Replacements in a minibinder against a gamma carbonic anhydrase family protein

The target was a gamma carbonic anhydrase family protein from Actinomycetes.

Target sequence: MLTAEDGEVRTGANVVVMENALIRGRGRHPAVLGDAVLIGPHAHINGATVEDEVFVATGVSMFPGAVAGTGSELRINSVLHVNSRLLPGVVVPIGWVAVGDPAELYSPDRHAEIWEIQRALDFEGTVYGVPADTPMRTIMARQADYYAAHLYDRRHAGR

Starting minibinder: RRVLTPEQREQGEYALRYLAFFEDDDDEEEIERELRVFAENMYGISYEEFMEILEEALYLRQQQ

Structure prediction before any mutation:
Amino acid sequence: MLTAEDGEVRTGANVVVMENALIRGRGRHPAVLGDAVLIGPHAHINGATVEDEVFVATGVSMFPGAVAGTGSELRINSVLHVNSRLLPGVVVPIGWVAVGDPAELYSPDRHAEIWEIQRALDFEGTVYGVPADTPMRTIMARQADYYAAHLYDRRHAGR
Amino acid sequence: RRVLTPEQREQGEYALRYLAFFEDDDDEEEIERELRVFAENMYGISYEEFMEILEEALYLRQQQ
Repeated sequence: MLTAEDGEVRTGANVVVMENALIRGRGRHPAVLGDAVLIGPHAHINGATVEDEVFVATGVSMFPGAVAGTGSELRINSVLHVNSRLLPGVVVPIGWVAVGDPAELYSPDRHAEIWEIQRALDFEGTVYGVPADTPMRTIMARQADYYAAHLYDRRHAGR
Repeated sequence: RRVLTPEQREQGEYALRYLAFFEDDDDEEEIERELRVFAENMYGISYEEFMEILEEALYLRQQQ
């Protein structure tokens, strides 16, 4: 499924997108796929760049601003974090998390180390499609309040 | 009501900013899946605990 609002999805030649994959571009983070790329089933490419000859396996999640370098591979259910850059040729193991620029690879149980890197990544101006100096209250009221309140109401209605 | 540690409050605020990436017409099932990845693969907590943290962060935001 390809989704582009206030952004775009661009692809090179010889790109294969398998069933139920989601490729989404938003604001400052178009989804960009290079040449000879395979996007596996159920993978999510959210405002991220997949360079040439990259293999994205089943269930992989790439978050906004992420870049998978040429010839790299993200194995089943692995994650490439917000604003993180996977160096060319690097292989992310099954279920592992790649975070940072350049990305370091963490096993699923090292979440405190992942968070320390993640918290330093520039997220505010990257994800929202607004200038970086826009007051945070305005940004959060536009989007987060709708989704969080909706999810909250669904979970707690009638309780 | 859940009382957040300083780290949990920061994590909740970060996640609220990520929610701003979604638009009204995005599929709710896909949003939930992405949030489960966020909780389980990135923060290392259960989806239930993550949603509690997120709900409390939203509540505190609304008090401002």

All structures and binding outcomes here were computed, not measured.

The first round changed binder Glu28 to Asp and Phe38 to Gly, and predicted binding was diminished. Asp28 still lay against target His150 but lost the hydrogen bond, perhaps for lack of reach. Glycine left almost nothing where the ring had met target Phe63. Either loss could have mattered, and the starting design stayed.

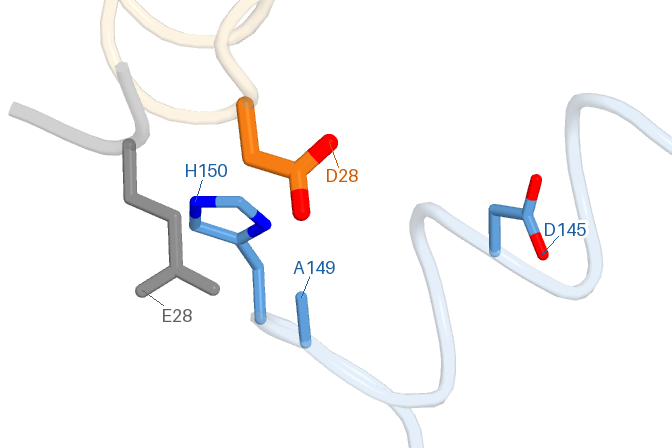
Binder Glu28 to Asp, with the old side chain gray, the new one orange, and target Asp145, Ala149 and His150 blue. In every panel, a dashed line is a polar contact in that particular model; the description keeps to bonds found in a majority of the models.

In round two, binder Tyr18 to Trp and Arg61 to Pro were predicted to weaken binding. The tyrosine had rested on target Phe63, Pro64 and Phe123, and the arginine on target Met140. The variant could not be placed reliably, so crowding by tryptophan or distortion of the third helix by proline remained conjecture.

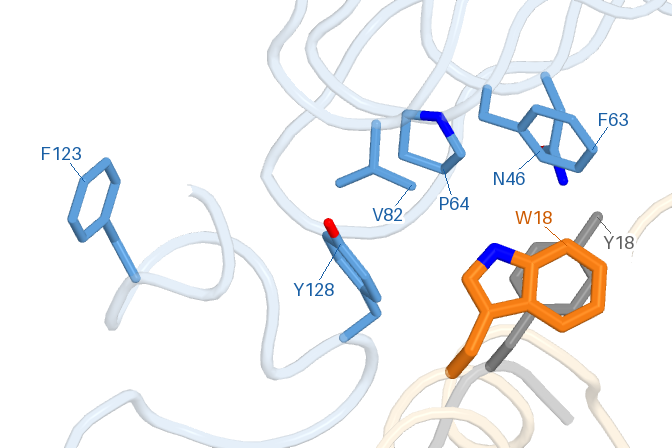
Binder Tyr18 to Trp, near target Phe63, Pro64 and Phe123.

Round three changed binder Ala20 to Lys, Met42 to Gln and Tyr43 to Lys, and the modelled hold was far looser. On the target, the alanine had touched Tyr128 and Gln143, the methionine Phe63 and His81, and the tyrosine Trp115. No dependable pose emerged, but charged and polar groups plausibly suited these largely aromatic surfaces poorly.

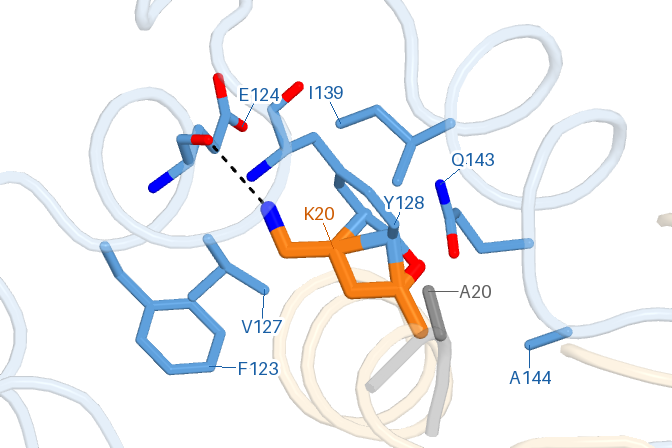
Binder Ala20 to Lys, near target Tyr128 and Gln143.

With binder Leu19 to Thr and Phe38 to Arg in round four, predicted affinity was severely compromised. Leu19 had covered target Ala144, Tyr147 and Ala148, while Phe38 met target Phe63. Both replacements made a hydrophobic contact residue more polar, a likely cost, although the new arrangement was too uncertain to interpret.

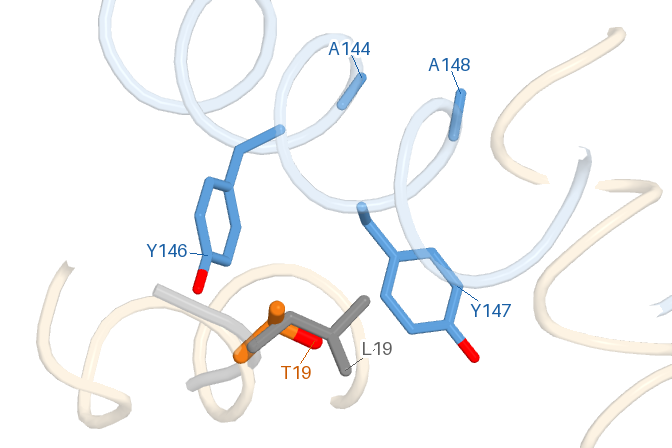
Binder Leu19 to Thr, near target Ala144, Tyr147 and Ala148.

In round five, with binder Phe22 to Leu, Phe38 to His and Gln64 to Glu present, computed binding appeared greatly diminished. Phe22, in the loop after the first helix, had lain against target Arg24 and Tyr147, whereas the terminal glutamine only grazed target Arg137. Losing the two phenyl rings seemed the likelier cause, but there was no trustworthy pose to check.

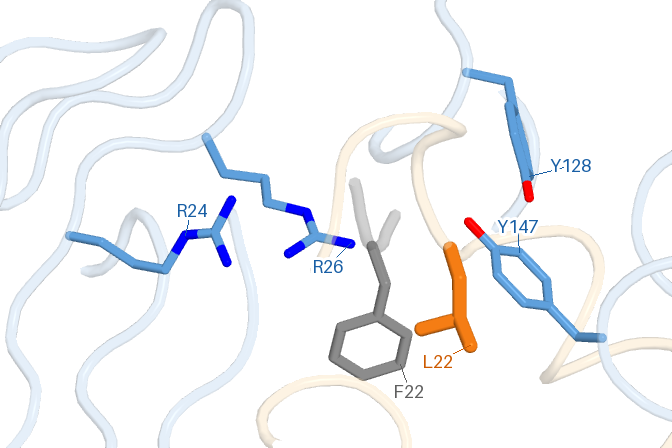
Binder Phe22 to Leu, near target Arg24 and Tyr147.

Round six, binder Leu16 to Arg, Phe38 to Trp and Gly44 to Ser, was predicted to weaken binding sharply. Leu16 had touched target Ala144, and Gly44 scarcely reached target His111. Tryptophan may have been too bulky beside target Phe63, but with three replacements and an unresolved placement, none could be singled out.

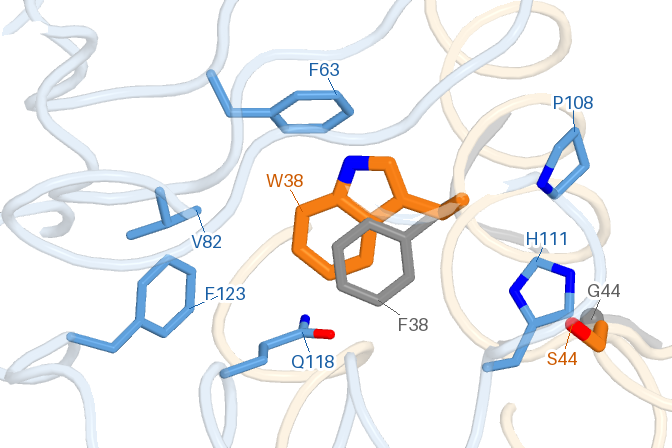
Binder Phe38 to Trp and Gly44 to Ser, laid onto the earlier pose, near target Phe63, Val82 and His111.

Round seven changed binder Arg17 to Ile and Asp24 to Met, and the predicted hold was much looser. Arg17 had stretched across target Phe123 and Met140, which short, branched isoleucine might not manage. Asp24 had made a backbone hydrogen bond with target Tyr147. The variant found no convincing position, and the starting design remained the best so far.

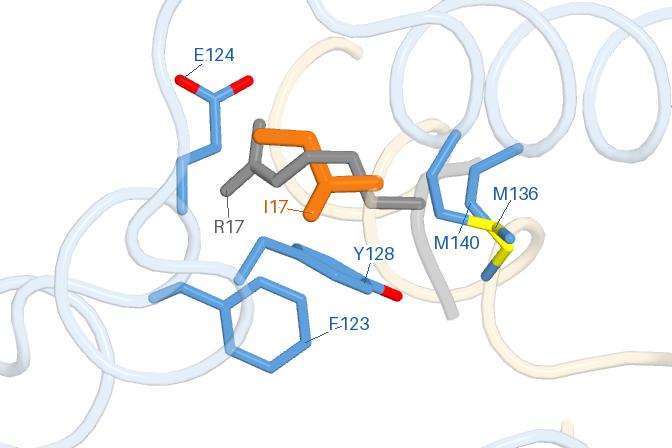
Binder Arg17 to Ile, near target Phe123, Tyr128 and Met140.

For binder Asn41 to Thr and Gln62 to Glu, in round eight, predicted affinity improved. Asn41 had simply touched target Val79; threonine, offering both a hydroxyl and a methyl, hydrogen bonded to target His81 and packed against target Val97. Position 62, previously without a steady partner, now put a negative charge near target Asp145. Thr41 therefore seemed the likelier contributor, though it was not tested alone. Both replacements were carried forward.

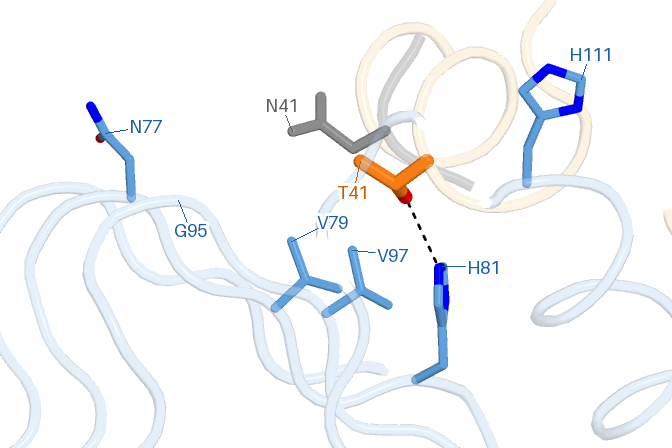
Binder Asn41 to Thr, near target Val79, His81 and Val97.

With binder Tyr18 to Phe and Glu34 to Asn in round nine, modelled binding fell far below the best design so far. Glu34 had formed a salt bridge with target Arg24 and hydrogen bonds with target His44 and Asn46; neutral asparagine kept only the last. Phe18 retained target Phe63 and traded Pro64 for Val82. Binder Phe21 also left target Arg24, Arg26 and Asn46, suggesting a wider disturbance of this polar patch.

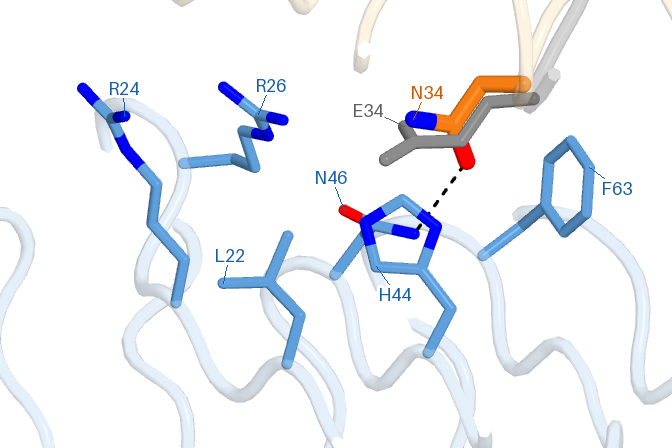
Binder Glu34 to Asn, near target Arg24, His44 and Asn46.

In round ten, binder Tyr18 to Val, Phe22 to Asp and Thr41 to Trp were predicted to weaken binding greatly. The binder shifted, and Trp41 gained hydrogen bonds to the target backbone at Asn77 and Gly95. These apparently could not offset the losses in the loop, where position 22 gave up target Arg24 and Tyr147, and binder Phe21 again left the polar patch.

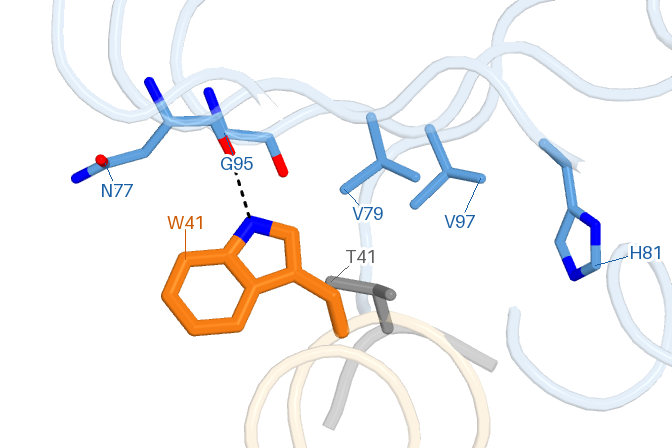
Binder Thr41 to Trp, near target Asn77, Val79, Gly95 and Val97.

Round eleven changed binder Ile31 to Val and Arg33 to His, and the computed hold was tighter. In a shifted pose, position 31 moved from target Tyr147 to Gln143. His33 stayed against target His44 but lost the arginine's hydrogen bonds, so the local contacts did not explain the gain. The repositioning may have helped, as binder Leu19 now reached target Met136 and Met140. Both replacements were kept.

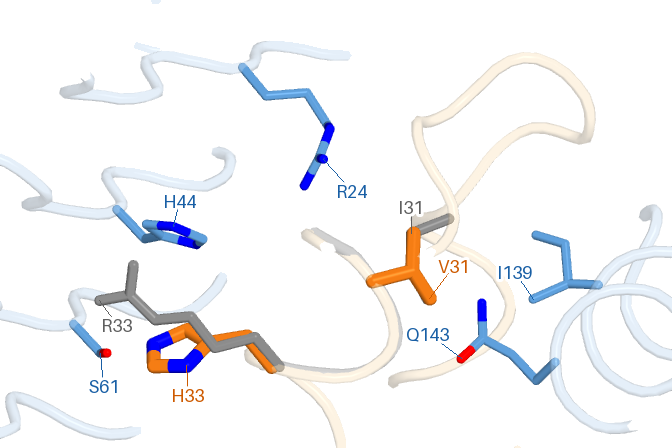
Binder Arg33 to His and Ile31 to Val, with the old binder laid onto the new pose, near target His44 and Gln143.

For binder Phe21 to Leu and Glu34 to Phe, in round twelve, expected affinity was compromised. Phe21 had spanned target Arg24, Arg26, His29, Asn46, Gly47 and Pro64; as the pose moved, leucine reached only target Pro64 and Val127. Phe34 lay against target His44, Asn46 and Phe63 but could supply neither the salt bridge nor the hydrogen bonds. The pair was dropped.

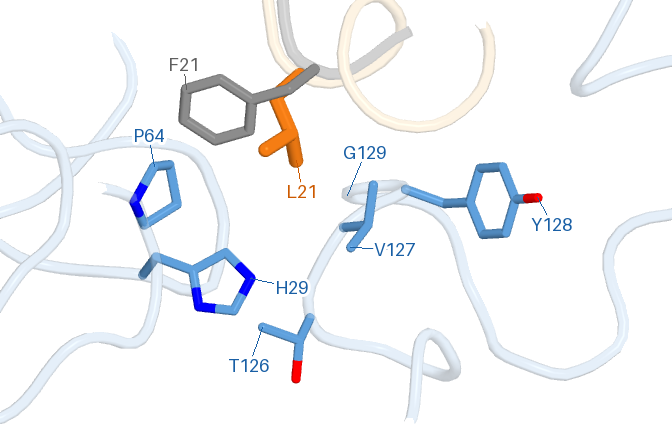
Binder Phe21 to Leu, with the old binder laid onto the new pose, near target His29, Pro64 and Val127.

In round thirteen, with binder Tyr18 to Asn, Glu32 to Tyr and Glu34 to Asp, predicted binding was enhanced. The pose shifted again, yet the shorter Asp34 preserved the salt bridge to target Arg24 and the hydrogen bonds to target His44 and Asn46. Position 18 moved from target Phe63 and Pro64 to Val82 and Phe123. Position 32 exchanged target Gln143 and Tyr146 for Arg155, a reasonable partner for an aromatic ring, and binder Met51 gained target Tyr147. Their contributions could not be separated, and all three replacements went forward.

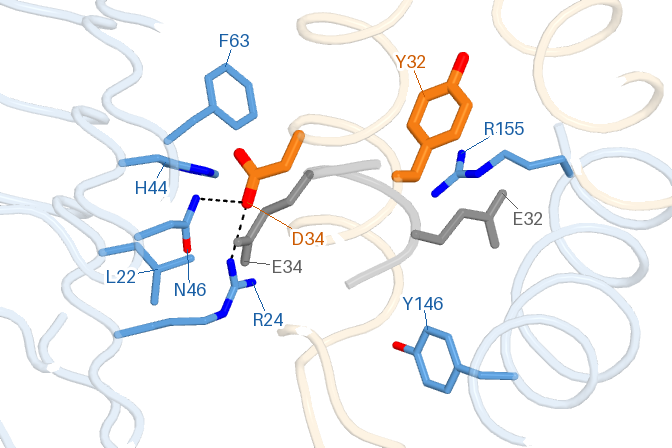
Binder Glu34 to Asp and Glu32 to Tyr, near target Arg24, His44, Asn46 and Arg155.

Round fourteen, binder Glu10 to Thr and Leu58 to Val, was predicted to weaken binding. Glu10 had leaned on target Trp115 and paired with target Arg119, and threonine hardly reached either. Leu58 had covered target Met140, Ala141 and Ala144, of which valine kept only Ala144. Both side chains were probably too short, and the accompanying shift also pulled binder Phe21 off target Arg24, Arg26 and Pro64.

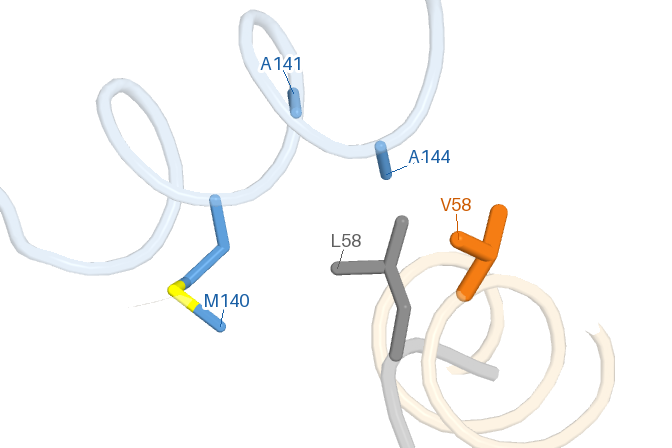
Binder Leu58 to Val, near target Met140, Ala141 and Ala144.

Round fifteen changed binder Leu16 to Arg and Val31 to Ile, and the modelled hold was neither clearly tighter nor looser. Position 16 lost target Met140 and found no steady substitute, while position 31 moved from target Tyr146 and Leu151 to Ile139. A new salt bridge between binder Glu28 and target Arg142 may have compensated in the altered pose. Neither replacement was kept.

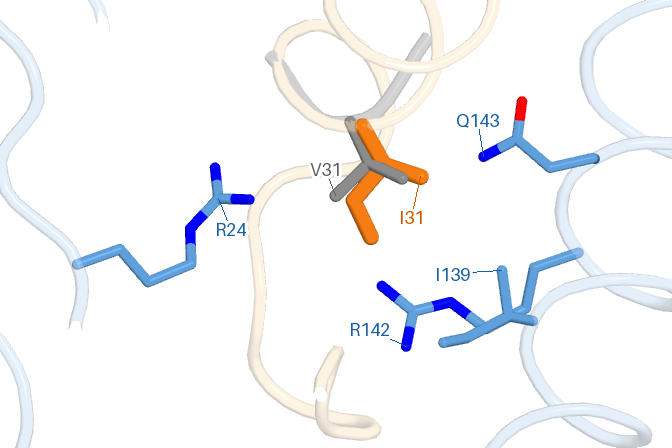
Binder Val31 to Ile, with the old binder laid onto the new pose, near target Ile139, Arg142 and Gln143.

With binder Tyr32 to Glu and Asp34 to Phe in round sixteen, predicted affinity was heavily compromised. Position 32 left target Arg155 for a salt bridge with target Arg154. Phe34 touched target Phe63 but gave up the network with target Arg24, His44 and Asn46, and binder Phe21 lost target Arg24 and Asn46 too. Since glutamate at 32 had been tolerated earlier, the missing carboxylate at 34 was the stronger suspect.

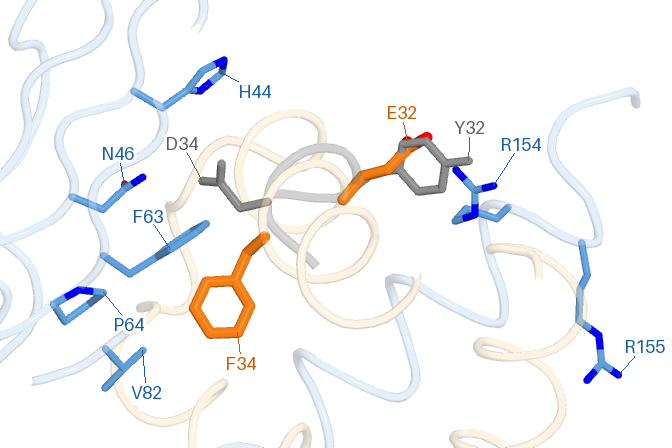
Binder Asp34 to Phe and Tyr32 to Glu, near target His44, Asn46, Phe63, Arg154 and Arg155.

The best design overall came from round thirteen and carried Asn18, Val31, Tyr32, His33, Asp34, Thr41 and Glu62. It was predicted to bind far better than the start, with a confidently modelled interface.

Final sequence: RRVLTPEQREQGEYALRNLAFFEDDDDEEEVYHDLRVFAETMYGISYEEFMEILEEALYLREQQ

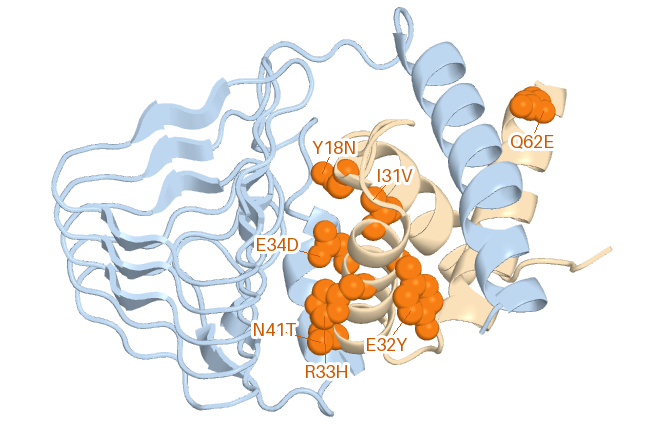
The final complex, with the target pale blue, the binder pale orange and side chains that differ from the start as orange spheres.

The predictions most consistently favored an acidic side chain at binder position 34, either Asp or Glu, facing target Arg24, His44 and Asn46. Beside it they favored phenylalanines at binder positions 21 and 22, and every variant seen to lose the contact between position 21 and target Arg24 fared worse. Along the second helix, they favored binder Phe38 against target Phe63 and a small hydrogen-bonding residue, Thr41, against target His81 and Val97. Farther out, the preferred design kept binder Glu10 paired with target Arg119, binder Tyr14, Met42 and Tyr43 around target Trp115, and binder Leu58 on target Met140, Ala141 and Ala144.

The predictions argued against neutralizing binder position 34, replacing the phenylalanines at 21, 22 or 38, shortening the side chains at 10 and 58 together, or putting lysines against the target's aromatic patches. Binder position 18 did not need a ring. Because every round combined replacements and the pose moved repeatedly, these preferences remained inferences, best supported at positions 34 and 38, where several different residues were tried.